Biochemist: The target is the epsilon subunit of DNA polymerase III, the proofreading exonuclease of the bacterial replicative polymerase. The binder is a nanobody, and both chains are numbered sequentially.

Target: MREIILDTETTGISPDDGDRIVEIGCLEVEHQMPTGRTFQCYLNPERPMSQGATNITGISDAFLRDKPKFAEKVDDFLAFIGDSKLVMHNAPFDMGFLNHELALIGRPALGYDRVVDTLEIARTKFAGAKNDLNSLCRRFGVDNSGREKHGALLDSELLAEVYLELKGGRQPGLIFKQDRLDCNDQEIKQHTDTARPRRPEPLPSRLTQAEESAHQEFIKNLSAPSKWQATE

Starting nanobody: ELQLVESGGGLVQAGGSLTVSCAASGDIFSISAMGWSRQAPGKERELVAEIFYSGTINYADTVKGRFTISRDNAKNTLYLQMNSLKPEDTAMYYCAAMDKRFGDEAVHWGQGTQVTVSG

Where does the nanobody sit?

Structural biologist: Across target helices bearing P92, F93, L119, E120 and R123, and nearby loops bearing I13, N90 and D132. All structures here, and all verdicts on whether binding rises, falls or holds, are computed rather than measured.

Biochemist: Call the best design so far the reference. The first trial makes M98L and K100P in the nanobody's CDR3. M98 rests against target L119 and R123, while K100 forms salt bridges with target D7 and D94 and contacts H89, N90 and F93. Would swapping the reference for this variant improve our hit?

Structural biologist: Yes, a predicted improvement, and it becomes the reference. In a shifted pose, L98 still meets target R123, while P100 lies against P92 and F93 and hydrogen-bonds to N90 through its backbone. Nanobody D104 gains a salt bridge to R123. Proline may suit this nonpolar patch and stiffen the loop, though neither mutation is tested alone.

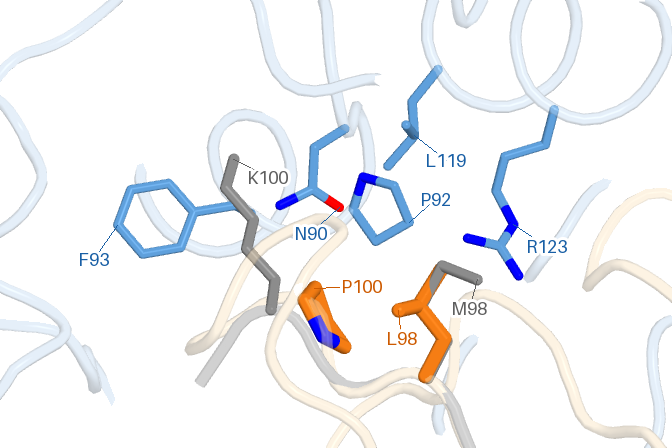
K100P and M98L near target N90, P92, F93 and R123, with old side chains gray, new ones orange and target residues blue. Here and below, any dashes link polar atoms that lie close in one sampled model; the text goes by what most predictions agree on, which may be fewer bonds.

Biochemist: Nanobody S30 has no steady contact, while Y53 in CDR2 touches target P92 and Y112 and hydrogen-bonds to D117. So if I introduce S30W and Y53V, does binding go down?

Structural biologist: Yes, predicted binding drops sharply. The pose shifts, W30 only grazes target D16, P92 and F93, and V53 retains just P92. Valine lacks tyrosine's reach and hydroxyl, which probably contributes.

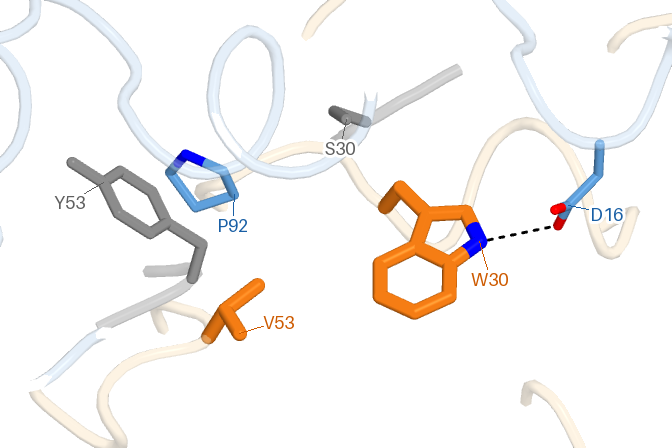
Y53V and S30W with target D16 and P92.

Biochemist: Nanobody E50 forms a salt bridge with target R123, and G103 brushes target N90. Does E50K with G103Q help or hurt?

Structural biologist: It hurts badly in the prediction, and the variant cannot be placed reliably. Lysine would put a positive charge beside R123, and glutamine may constrain a loop that glycine leaves flexible.

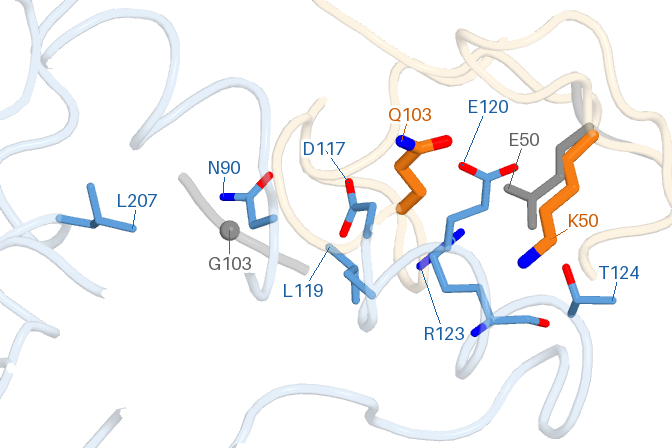
G103Q and E50K overlaid on the reference pose, near target N90, E120 and R123.

Biochemist: Nanobody F102 leans on target I13, and H108 has no lasting contact. Do F102V and H108Y weaken the interaction?

Structural biologist: Yes, the modelled interaction weakens greatly. V102 leaves target I13 and merely skims Q216, while Y108 finds no partner. The pose shifts, breaking nanobody D104's salt bridge to R123 while adding contacts elsewhere. Valine may be too short to reach I13.

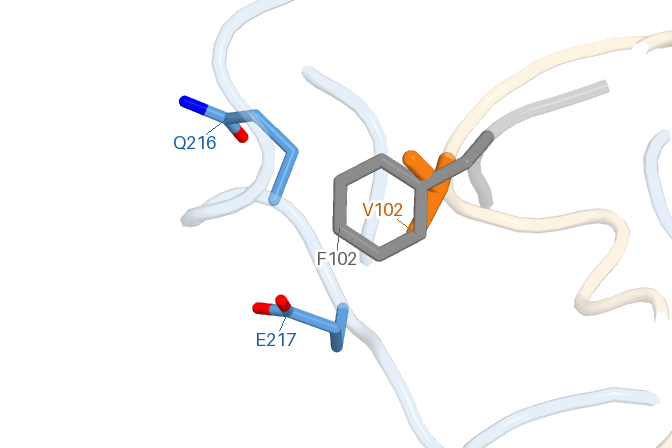
F102V with target Q216 and E217.

Biochemist: Nanobody F52 lies against target E120 and R123, whereas D27 and H108 have no steady partners in the reference. Would a variant with D27I, F52R and H108Y improve our hit?

Structural biologist: No, a large predicted setback, with no dependable pose. Arginine at 52 would replace aromatic packing with a like charge beside target R123, a plausible cause, although the other mutations may contribute.

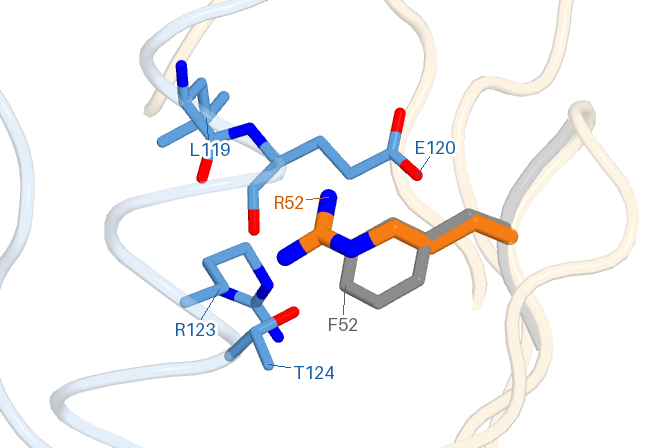
F52R overlaid on the reference pose, near target L119, E120, R123 and T124.

Biochemist: Beside that same F52, nanobody S54 hydrogen-bonds to target E120. If I introduce F52Y and S54N, does binding go down?

Structural biologist: Yes, computed binding falls steeply. The pose is too uncertain for contacts to explain why. Both side chains grow a little, so perhaps the fit around E120 is exacting.

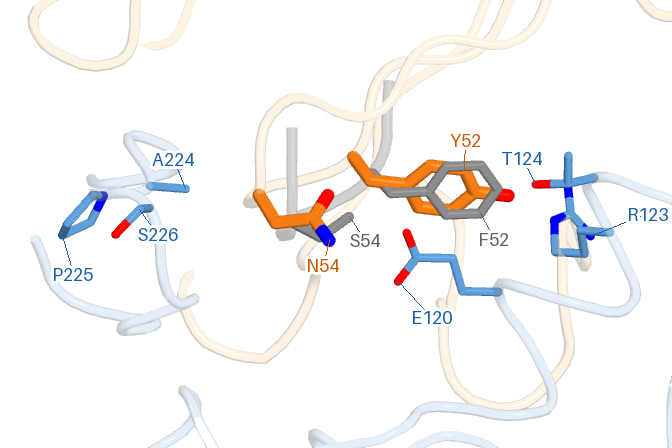
F52Y and S54N overlaid on the reference pose, near target E120, R123 and T124.

Biochemist: Take S54T, at that same partner of target E120, with A106Y, where the nanobody's alanine has no steady contact. Does the pair help or hurt?

Structural biologist: It helps predicted binding, and both mutations join the reference. T54 keeps the hydrogen bond and also packs against E120, while Y106 lightly touches target R123. As the pose shifts, nanobody N58 gains a hydrogen bond to target T124. Threonine retains the hydroxyl that asparagine lacks and adds a methyl group, which may account for part of the gain.

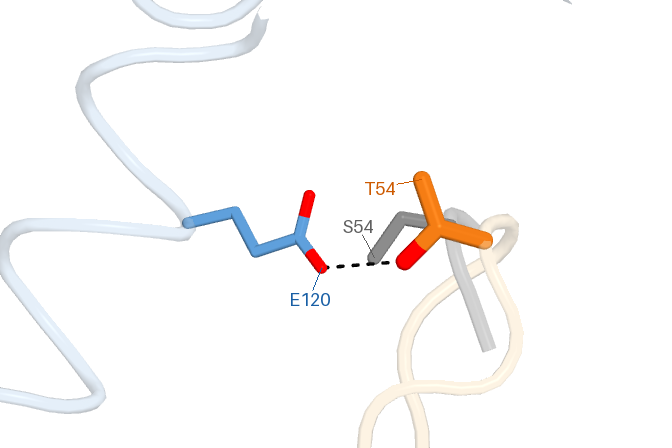
S54T with target E120.

Biochemist: Nanobody E50 still pairs with target R123, and P100 contacts target N90, P92 and F93. Do E50Y and P100L weaken the interaction?

Structural biologist: Yes, it is predicted to weaken severely, and no trustworthy pose emerges. Tyrosine cannot make the salt bridge, and leucine lacks proline's backbone constraint. Either loss could be responsible.

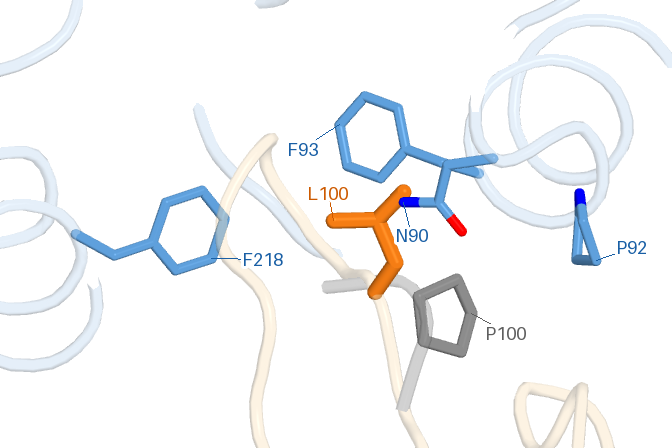
P100L overlaid on the reference pose, near target N90, P92 and F93.

Biochemist: Now combine P100L with T56F and L98I. Besides the proline's contacts, nanobody T56 touches and hydrogen-bonds to target E120, and L98 rests on target R123. Would this variant improve on the reference?

Structural biologist: No, a major computed setback, again without a reliable placement. Phenylalanine cannot supply threonine's hydrogen bond, and isoleucine branches closer to the backbone than leucine. P100L is shared with the previous trial, which casts suspicion on it without isolating it.

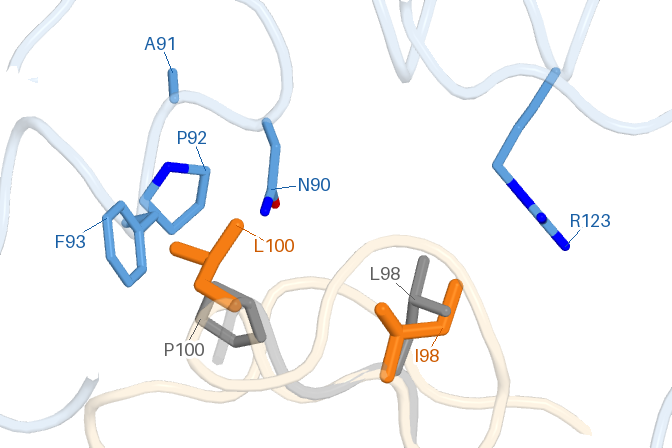
P100L and L98I overlaid on the reference pose, near target N90, P92, F93 and R123.

Biochemist: Nanobody Y53 sits against target P92, Y112 and D117, hydrogen-bonding to the aspartate, and L98 meets target R123. If I introduce Y53I and L98Q, does binding go down?

Structural biologist: Yes, it is expected to drop a long way. In a different pose, I53 keeps P92 and Y112 but loses D117, and Q98 scarcely reaches R123. As with valine, nonpolar packing at 53 may be insufficient without the hydroxyl, though the looser contact at 98 could also matter.

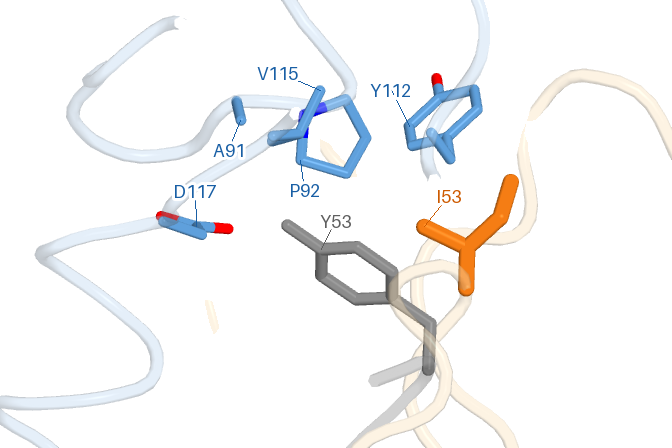
Y53I with target P92, Y112 and D117.

Biochemist: Nanobody F102 now touches target I13 and F218, and Y106 brushes target R123. Does F102W with Y106I help or hurt?

Structural biologist: It hurts considerably in the prediction. The pose shifts, W102 spreads over target G12, I13, G52, A53 and I56, and I106 has no steady contact. The contacts don't readily explain so large a loss, since tryptophan touches more of the target.

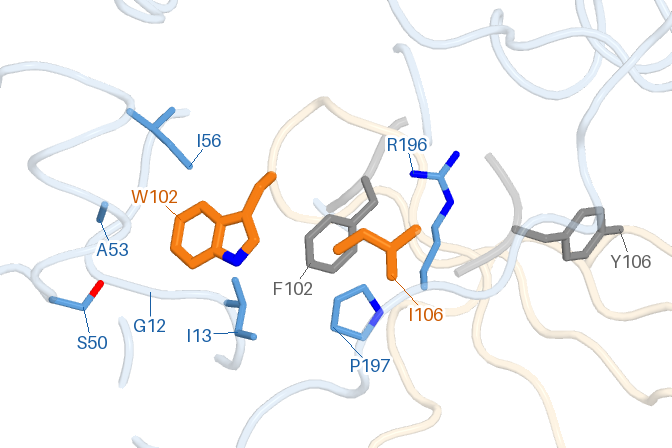
F102W and Y106I with target G12, I13, A53 and I56.

Biochemist: Consider I31L, F102L and D104T. Nanobody I31 has no steady partner, F102 contacts target I13 and F218, and D104 touches target L119 and bonds to N131 and R123, including the salt bridge. Do these mutations weaken the interaction?

Structural biologist: No, the modelled interaction tightens, and all three enter the reference. The pose is different: L31 remains without a partner, L102 grazes target I13 and A230, and T104 lies against L119 and D132. Removing a negative charge near D132 may outweigh losing the salt bridge, but no single mutation can take the credit.

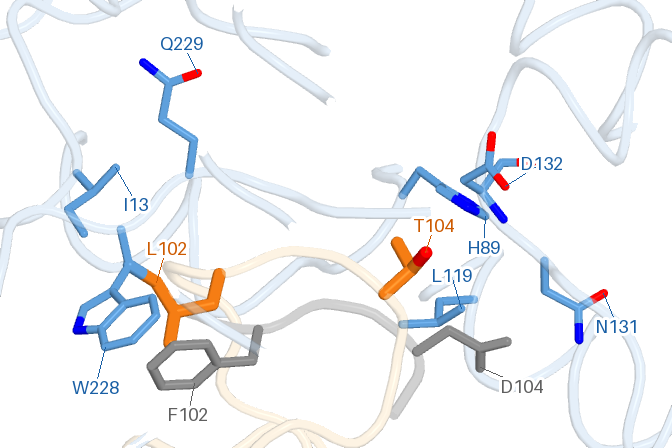
D104T and F102L with target I13, L119, N131 and D132.

Biochemist: Nanobody N58 touches and hydrogen-bonds to target T124, and R101 rests on target I13. Would swapping in N58Q and R101N improve our hit?

Structural biologist: No, a predicted setback. Both residues keep their neighbours in a shifted pose, but Q58 lacks the hydrogen bond, and nanobody T56 no longer packs against target E120. The longer glutamine may misplace its amide.

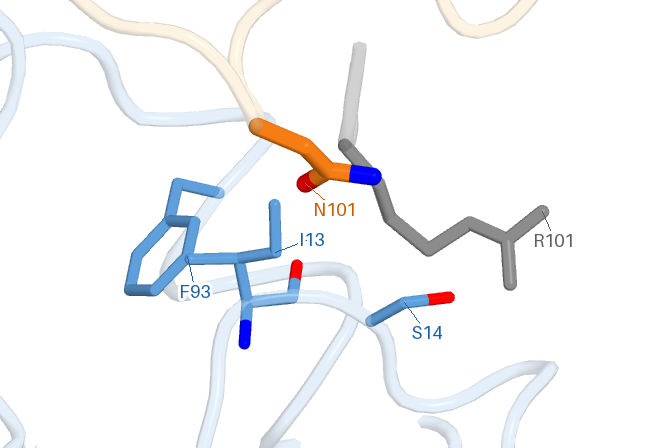
R101N with target I13, S14 and F93.

Biochemist: Nanobody E50 has its salt bridge to target R123, and L98 lies against target L119 and R123. If I introduce E50Q and L98Q, does binding go down?

Structural biologist: Yes, predicted binding drops. The nanobody adopts another pose, where Q50 touches R123 without a salt bridge and Q98 trades its packing for a hydrogen bond to target N90. That bond apparently does not repay the lost charge pairing and nonpolar contact.

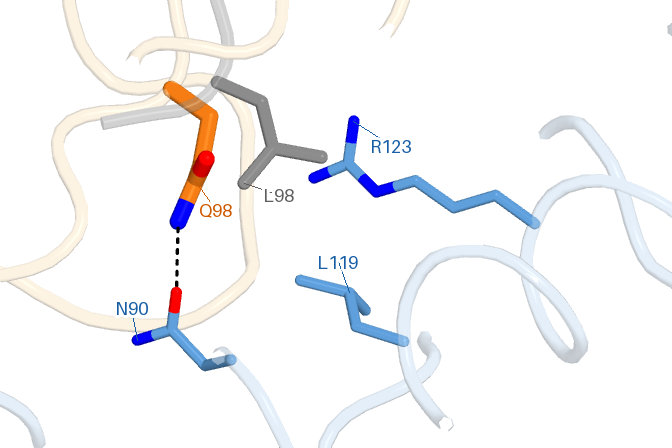
L98Q with target N90, L119 and R123.

Biochemist: Which design comes out best overall?

Structural biologist: The reference from the twelfth trial, carrying I31L, S54T, M98L, K100P, F102L, D104T and A106Y. Its predicted binding is far better than the starting nanobody's, and its interface is modelled with confidence.

Final nanobody: ELQLVESGGGLVQAGGSLTVSCAASGDIFSLSAMGWSRQAPGKERELVAEIFYTGTINYADTVKGRFTISRDNAKNTLYLQMNSLKPEDTAMYYCAALDPRLGTEYVHWGQGTQVTVSG

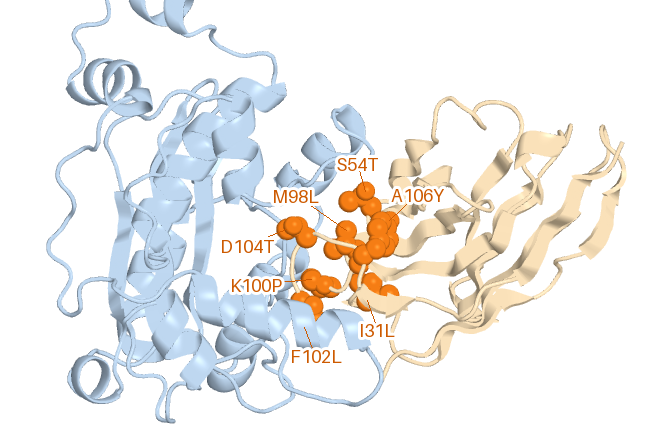
The whole final complex, with the target pale blue, the nanobody pale orange and side chains that differ from the start as orange spheres.

Biochemist: So what does this target want from a binder?

Structural biologist: The predictions favor an interface carried by CDR2 and CDR3. Around target R123, they favor an acidic side chain at nanobody position 50, with packing from F52, L98 and Y106. Target E120 suits the small hydroxyl-bearing side chains of T54 and T56, target T124 the short amide of N58, and target D117 the tyrosine at 53. Nanobody P100 fits against target N90, P92 and F93, and neutral T104 beside target L119 and D132.

They disfavor positive charge facing R123, loss of the acid at 50 or the hydroxyls at 53, 54 and 56, glutamine at 98 and leucine at 100. At 102, leucine is accommodated, whereas valine and tryptophan appear only in much poorer variants. Because every trial combines mutations, these preferences for individual positions remain inferences.